# Substitutions in an antibody Fv designed against an AraC-like protein

The target was a bacterial AraC-like DNA-binding protein, possibly a single domain of it.

Target sequence: MQKNDKFNVNLERFAFLTGRSLSAFKRDFKKIFNETPNRWLIKRRLQEALFLIKEKKQRPTDIYIDLGFEDLSHFSFAFKKEFGISASSLS

Starting Fv, with heavy chain (HC) and light chain (LC) each numbered sequentially: VH: EVQLQQSGPELVKPGASVKISCKASGYTFTQSSINWMKQSPEKSLEWIGEIVLILDKVTDNQKFKAKATLTVDKSSSTAYMQLKSLTSEDSAVYYCARNAGFYWGQGTSVTVSS VL: DIVLTQSPASLAVSLGQRATISCRASESVLEMGVDWLQWYQQKPGQPPKVLIYAASNLKSGVPARFSGSGSGTDFSLNIHPVEEDDIAMYFCQQNKNNIYTFGGGTKLEIK

Backbone model:
């Protein structure tokens, strides 16, 4: 089962490259961007999904894993919560 | 904080029209949707329709297609619902809501009386 | 359209006891791995508030005594223990394929 491991590993690598503990990085990120790194990354992945589905006509079922989502239900819920329409209805 | 502020109560005569506003703040208006619902005193909630802003698309409940017109003003982050040819059966509280009903406006009471 | 049938229409429960409200859909509300079924609470003069989304997920800030269960066509809202603040109307709602329908509502009262 593919989990959030790819997503979390990216955050830890980013914190390491900036010379901070993970907790210090998350605190500083929230001060600057007014949201946690996890929420910010999810929103960026959803914007990428929106582009791929709307402009490039790719199917949600073909892209969600590459975008870093654990499974289809995680992607489906996050997408509809962010944009108000299901990914399948957009494509 | 997400907020949806609706226009105030309306008392109108049969046959008139009314336009209800729903001003959004605290989120990216143009990448979301706005739903409209009707709640009459003795009925459950009824879905009127939805504007999906990433598509500029209105989807109407067929029951309300001739009754309600849904529009937006993106520059003011405001959604509108116009109800026309009002009858006493249109007396209800009308709600706007964001994204599948996670956030609701306070409601707008419309009373149609002769 | 998917018809949602709630039962009971009215429910009187003693403080501290369990209230169970049922919602049956005329067809499955499953879409892309999600059961698109929500539960709302509405008090007089207020808009509905979401309690449970996607069948069983508790909305942030909602007390843990509320829970949702079910899948496909059969869903339940449980309130345990019932408190006086829970006197309200309760609705189920589905939004599969971005078409919205609501259950008829259940009035919860304290005995």
């Amino acid at each position: 089962m593919q989990k959030n491991d790819k997503f979390n590993v990216n955050l830890e690598r980013f914190a390491f490259l900036t010379g901070r503990s993970l907790s210090a990085f998350k605190r500083d990120f929230k001060k600057i961007f007014n949201e946690t790194p996890n929420r910010w990354l999810i929103k960026r992945r959803l914007q990428e999904a929106l582009f791929l589905i709307k402009e490039k006509k790719q199917r949600p079922t073909d892209i969600y894993i590459d975008l870093g989502f654990e499974d289809l239900s995680h992607f489906s819920f996050a997408f509809k919560k962010e944009f108000g329409i299901s990914a399948s209805s957009l494509s | 904080e997400v907020q949806l502020q609706q226009s105030g109560p309306e008392l109108v005569k049969p046959g008139a029209s009314v336009k209800i506003s729903c001003k959004a703040s605290g989120y990216t208006f143009t990448q979301s949707s706005i739903n409209w619902m009707k709640q009459s005193p003795e009925k459950s909630l009824e879905w009127i329709g939805e504007i999906v802003l990433i598509l500029d698309k209105v989807t109407d409940n067929q029951k309300f297609k001739a009754k309600a017109t849904l529009t937006v003003d993106k520059s003011s982050s405001t959604a509108y619902m116009q109800l026309k040819s009002l009858t006493s059966e249109d007396s209800a509280v009308y709600y706007c809501a964001r994204n599948a009903g996670f956030y609701w406006g306070q409601g707008t009471s419309v009373t149609v009386s002769s | 359209d998917i018809v949602l049938t709630q039962s009971p229409a009215s429910l009187a429960v003693s403080l501290g006891q369990r209230a169970t409200i049922s919602c049956r859909a005329s067809e499955s509300v499953l879409e892309m791995g999600v059961d698109w079924l929500q539960w709302y609470q509405q008090k007089p003069g207020q808009p509905p508030k979401v309690l449970i989304y996607a069948a069983s997920n508790l909305k942030s800030g909602v007390p843990a005594r509320f829970s949702g269960s079910g899948s496909g066509t059969d869903f339940s809202l449980n309130i345990h223990p019932v408190e006086e603040d829970d006197i309200a109307m309760y609705f189920c709602q589905q939004n599969k394929n971005n078409i919205y329908t609501f259950g008829g509502g259940t009035k919860l009262e304290i005995k």

All structures were predicted, and every binding outcome was computed from their interfaces rather than measured.

## Mutant 1: HC S33R and LC N98M

With HC S33R and LC N98M in place, predicted binding was weaker than for the starting design. Both put longer side chains in place of small polar ones, in CDR-H1 and CDR-L3 respectively. Neither design could be placed reliably on the target, so contacts offered no explanation, and the pair was dropped.

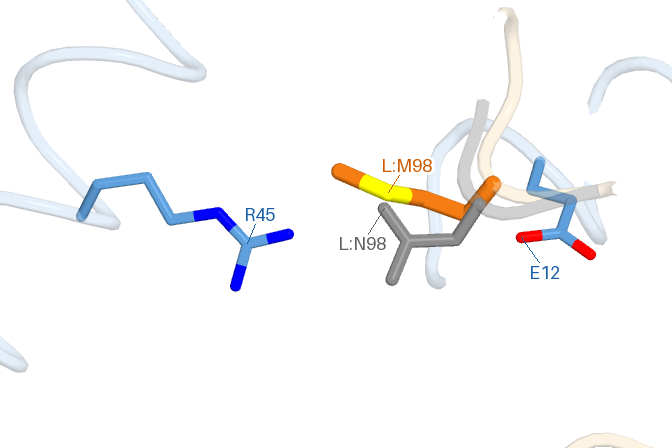
LC N98M near target Glu12 and Arg45, with the old binder laid onto the new pose, the old side chain gray, the new one orange and target residues blue. In every panel, a dashed line is a polar contact in that particular model; a bond that most other predictions lack is treated as absent in the text.

## Mutant 2: HC Q31M

For predicted binding, HC Q31M was neutral. It exchanged a CDR-H1 amide for a hydrophobic side chain of similar length, and the binding geometry remained uncertain. HC Gln31 was kept.

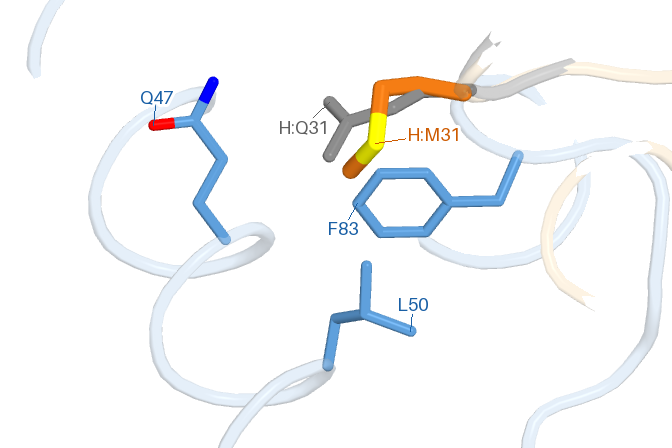
HC Q31M with target Gln47, Leu50 and Phe83.

## Mutant 3: LC N98Y and LC Y100K

The mutant carrying LC N98Y and LC Y100K was predicted to bind more weakly than the starting design. CDR-L3 gained an aromatic ring at one position and traded a ring for a positive charge at another. There was no dependable pose to interpret, and neither substitution was carried forward.

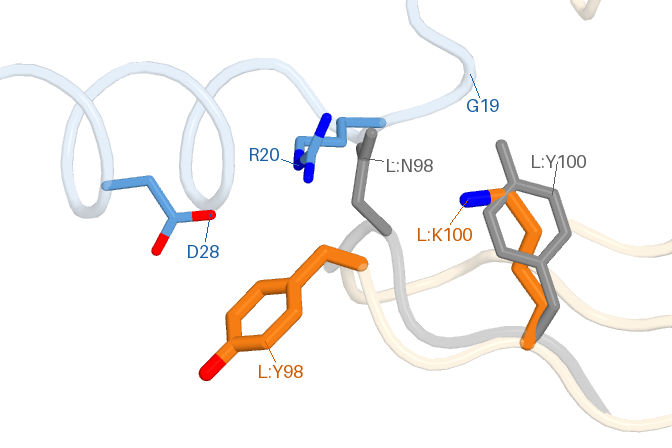
LC N98Y and LC Y100K with target Gly19, Arg20 and Asp28, the old binder laid onto the new pose.

## Mutant 4: HC S33A

I read HC S33A as a loss for predicted binding. Removing this CDR-H1 hydroxyl left the placement of the Fv unresolved, so the cause was unclear. The starting design remained the best design so far.

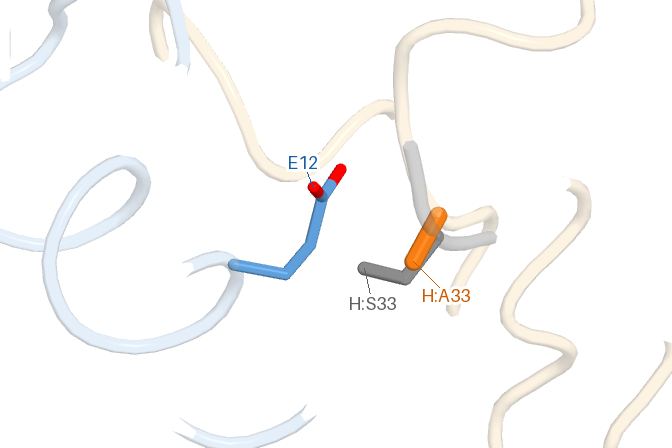
HC S33A with target Glu12, the old binder laid onto the new pose.

## Mutant 5: HC A100T

HC A100T strengthened predicted binding. The Fv now took up a credible pose, in which HC Thr100 of CDR-H3 rested against target Lys80. The branched threonine may have offered the lysine's long aliphatic stem more surface than alanine could, although there were no reliable earlier contacts for comparison. This mutant became the best design so far.

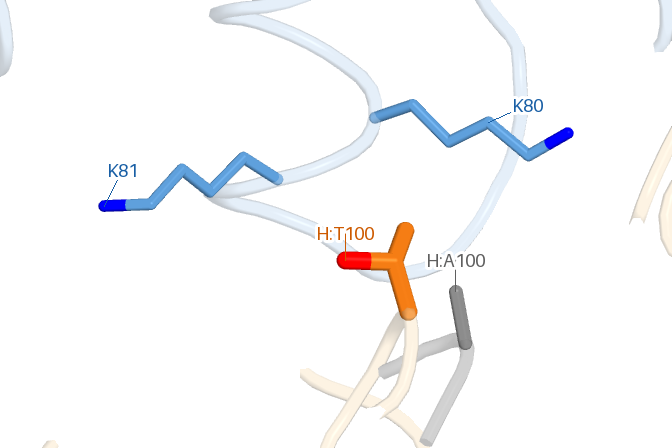
HC A100T with target Lys80 and Lys81.

## Mutant 6: LC Y53F

With LC Y53F in place, modelled binding was weaker than for the best design so far. LC Tyr53 in CDR-L2 had packed against target Phe77, and the mutant lost the defined pose despite keeping the ring. That contact alone did not explain why the hydroxyl mattered. Tyrosine was retained.

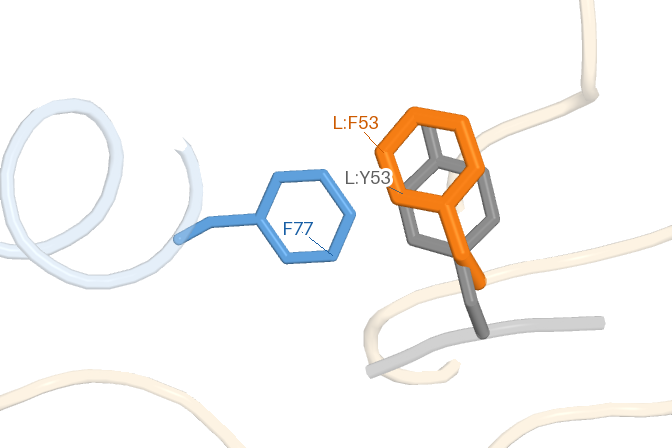
LC Y53F with target Phe77.

## Mutant 7: LC E31Y

For predicted binding, LC E31Y was severely detrimental. LC Glu31 in CDR-L1 had formed a salt bridge with target Lys80 and hydrogen bonds to target Ser86 and Ser88, whereas the mutant had no trustworthy placement. A bulky, neutral ring probably could not replace a carboxylate among these hydrogen-bond donors. Glutamate stayed.

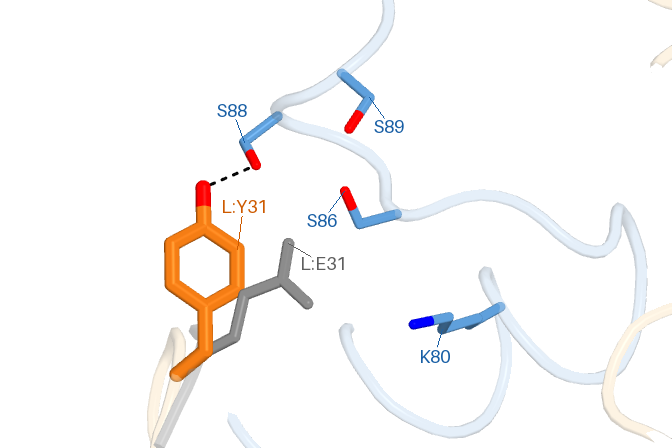
LC E31Y with target Lys80, Ser86, Ser88 and Ser89.

## Mutant 8: HC L53I and HC T100I

The mutant combining HC L53I and HC T100I was computed to bind far more weakly than the best design so far. HC Leu53 in CDR-H2 had made no consistent target contact, while HC Thr100 had lain against target Lys80. The pose became uncertain, perhaps because isoleucine was too large or too nonpolar beside that lysine, but an indirect effect of HC L53I could not be excluded. Both were discarded.

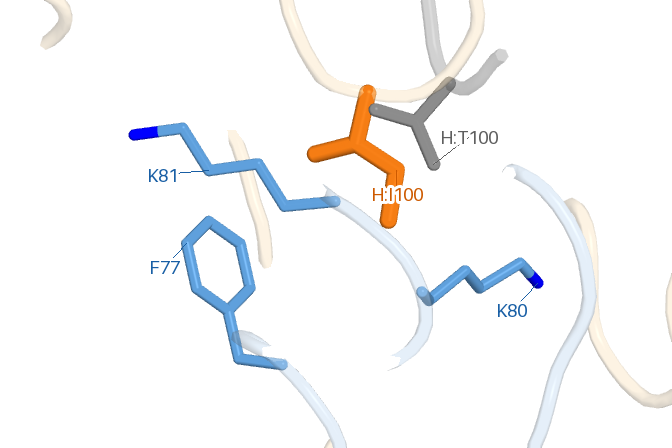
HC T100I with target Phe77, Lys80 and Lys81.

## Mutant 9: HC S32D and LC Y53L

I took HC S32D with LC Y53L to be a large loss for predicted binding. HC Ser32 had only grazed target Phe83, and LC Tyr53 had leaned on target Phe77. A new charge near one phenylalanine, or the loss of a ring beside the other, might explain why no reliable pose remained. The effects could not be separated, and neither substitution was kept.

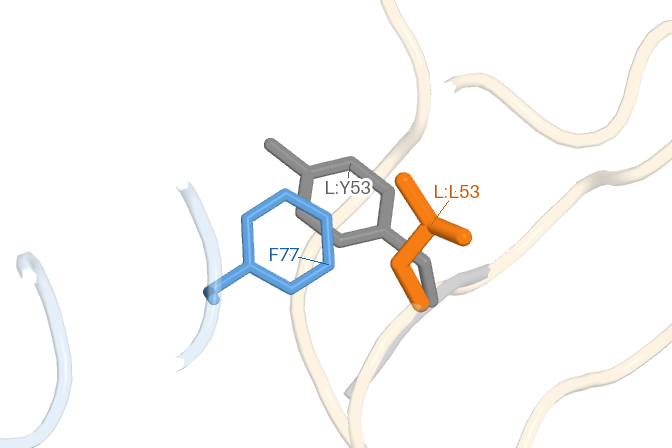
LC Y53L with target Phe77, the mutant laid onto the earlier design's pose.

## Mutant 10: HC N99D

HC N99D greatly weakened predicted binding. HC Asn99 in CDR-H3 had hydrogen-bonded to the backbone of target Lys81 and Glu82 and packed against target Gly84; the mutant could not be positioned with confidence. Aspartate has nearly the same shape but lacks the amide that donates hydrogen bonds, and its charge may also have been repelled by Glu82. Asparagine was retained.

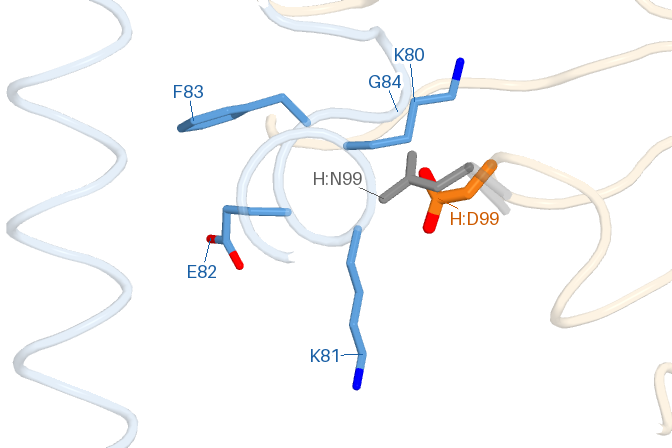
HC N99D with target Lys80, Lys81, Glu82, Phe83 and Gly84.

## Mutant 11: HC R98Q and HC N99K

With HC R98Q and HC N99K in place, predicted binding was about the same as for the best design so far. HC Arg98 had brushed target Lys81 and Glu82, and glutamine made no lasting contact. HC Lys99 gave up the asparagine's backbone hydrogen bonds and Gly84 contact, but packed against target Lys81 and formed a salt bridge with target Glu82. Elsewhere, HC Ile54 shifted its packing from target Lys54 to Leu90.

The salt bridge plausibly offset the lost bonds, consistent with position 99 tolerating a positive charge better than a negative one. The pair was not carried forward.

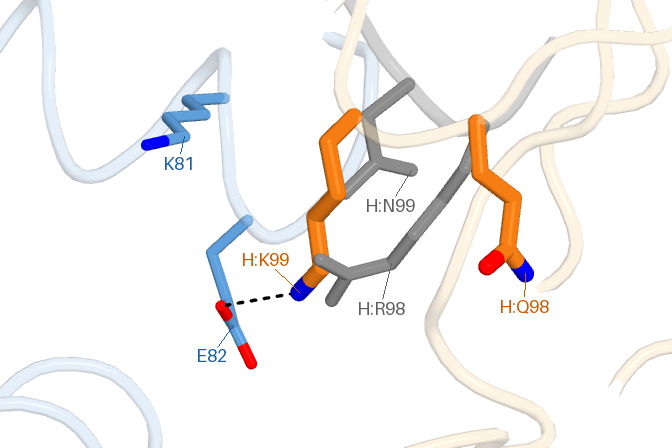
HC N99K and HC R98Q with target Lys81 and Glu82, the old binder laid onto the new pose.

## Mutant 12: LC V34I

For modelled binding, LC V34I was strongly detrimental. LC Val34 in CDR-L1 had sat against target Ser73 and Phe77, and with isoleucine the pose was no longer well defined. So large an effect from one extra carbon suggested a snug site with little spare room. Valine stayed.

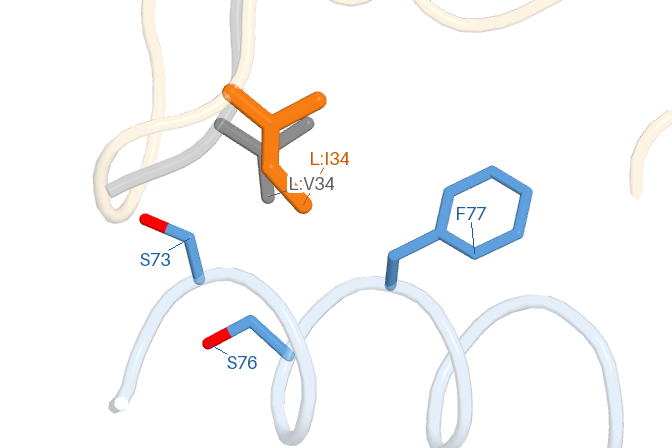
LC V34I with target Ser73, Ser76 and Phe77.

## Mutant 13: LC N98D

The LC N98D mutant was predicted to bind more strongly than the best design so far. LC Asn98 in CDR-L3 had hydrogen-bonded to the backbone of target Gly84 and packed against target Ile85. Aspartate kept the Ile85 contact and exchanged the Gly84 bond for a salt bridge with target Lys80. It also lay against target Ser86, hydrogen-bonding to its backbone and side chain and to target Ser89.

These gains apparently outweighed the loss of HC Gln31 packing with target Phe83, HC Ile54 packing with target Lys54, and the LC Glu31 bond to Ser86. Unlike the same exchange at HC position 99, this one gave the carboxylate a lysine and serine hydroxyls as partners. The substitution was carried forward alongside HC A100T.

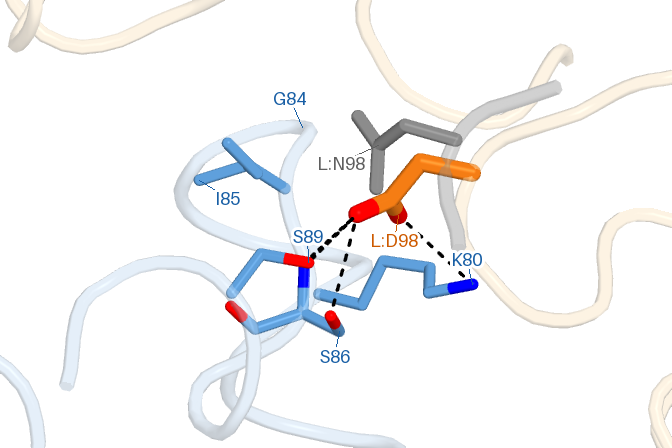
LC N98D with target Lys80, Gly84, Ile85, Ser86 and Ser89.

## Mutant 14: LC M32D

As I saw it, LC M32D made little difference to predicted binding. LC Met32 in CDR-L1 had packed against target Pro60, Leu72 and Ser88, with its backbone hydrogen-bonded to target Ser76. Aspartate instead hydrogen-bonded to Ser88, while LC Glu31 lost its own bond to that serine and HC Ile54 lost contact with target Phe83. The contacts did not make clear why these losses cost so little. Methionine was kept.

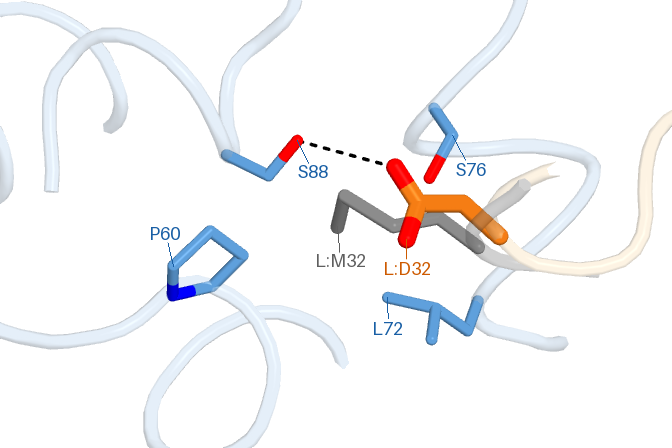
LC M32D with target Pro60, Leu72, Ser76 and Ser88.

## Mutant 15: HC L55I and LC N95Q

Together, HC L55I and LC N95Q strengthened predicted binding. HC Leu55 in CDR-H2 had packed against target Leu90, whereas isoleucine only skimmed target Lys54, Ile85 and Leu90. In CDR-L3, LC Gln95 preserved the hydrogen bond from its backbone to target Lys80 and added one from its side chain, plausibly through its longer reach.

Elsewhere, HC Gln31, Ser33 and Thr100 gained packing with target Phe83, Gly84 and Lys81 respectively, and LC Ala54 lost contact with target Phe77. Neither substitution was tested alone, so the gain belonged to the pair. This mutant became the best design so far.

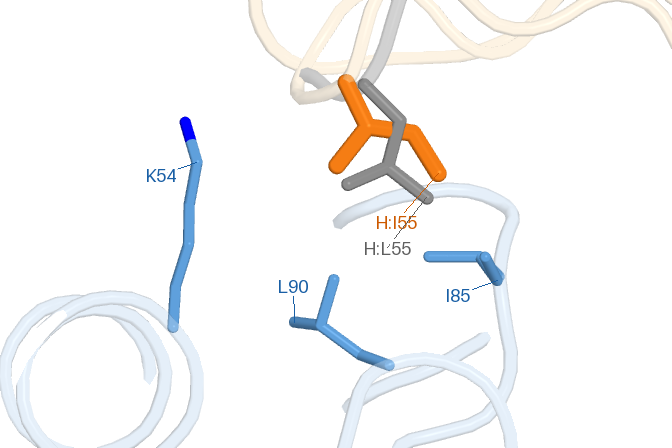
HC L55I with target Lys54, Ile85 and Leu90.

## Mutant 16: HC R98K

With HC R98K in place, computed binding was on par with the best design so far. A glancing contact with target Glu82 became one with target Lys81, suggesting a peripheral role for this CDR-H3 position. HC Thr100 lost its packing with Lys81 and LC Tyr100 its hydrogen bond to target Lys80, at no evident cost. Arginine was retained.

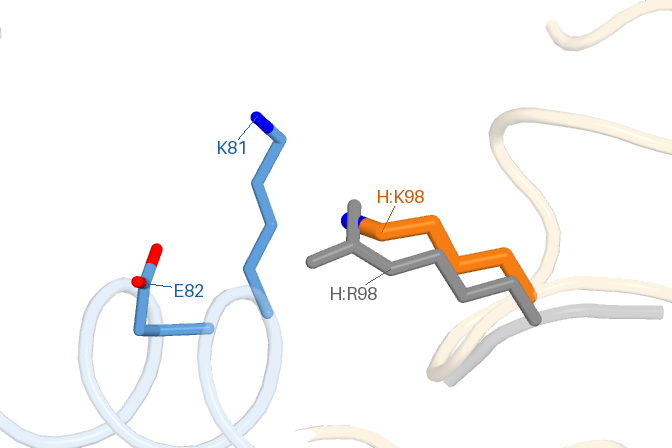
HC R98K with target Lys81 and Glu82.

## The final design

The best design overall was mutant 15, carrying HC L55I, HC A100T, LC N95Q and LC N98D. Its predicted binding was far stronger than that of the start, and its interface was modelled with moderate confidence.

Final sequence: VH: EVQLQQSGPELVKPGASVKISCKASGYTFTQSSINWMKQSPEKSLEWIGEIVLIIDKVTDNQKFKAKATLTVDKSSSTAYMQLKSLTSEDSAVYYCARNTGFYWGQGTSVTVSS VL: DIVLTQSPASLAVSLGQRATISCRASESVLEMGVDWLQWYQQKPGQPPKVLIYAASNLKSGVPARFSGSGSGTDFSLNIHPVEEDDIAMYFCQQQKNDIYTFGGGTKLEIK

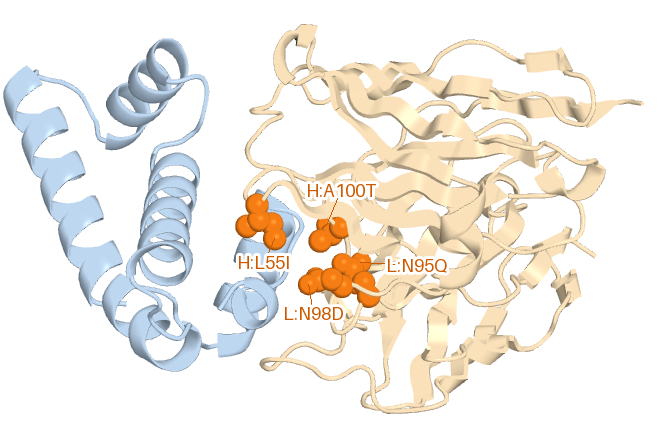
The whole final complex, with the target pale blue, the binder pale orange and side chains that differ from the start as orange spheres.

## What this target wants from a binder

The predictions favored acidic and polar side chains around target Lys80 and the nearby serines. LC Asp98 paired with the lysine and bonded to target Ser86 and Ser89, LC Gln95 and Tyr100 hydrogen-bonded to the same lysine, and LC Glu31 engaged target Ser88. In CDR-H3, they favored a compact threonine at HC position 100 against target Lys80 and Lys81, and a hydrogen-bond donor such as asparagine at HC position 99 facing the target backbone.

Around target Phe77, the preferred side chains were valine at LC position 34 and tyrosine at LC position 53, accompanied by the untested LC Trp36 and HC Phe102. HC Val52 and Ile54, also unvaried, covered the hydrophobic patch of target Phe83, Ile85 and Leu90. HC positions 31 and 98 and LC position 32 appeared more forgiving.

The predictions argued against an acid at HC position 99 beside target Glu82, an aromatic replacement for LC Glu31, extra bulk at LC Val34, and removal of the hydroxyl from LC Tyr53 or, in the starting design, HC Ser33.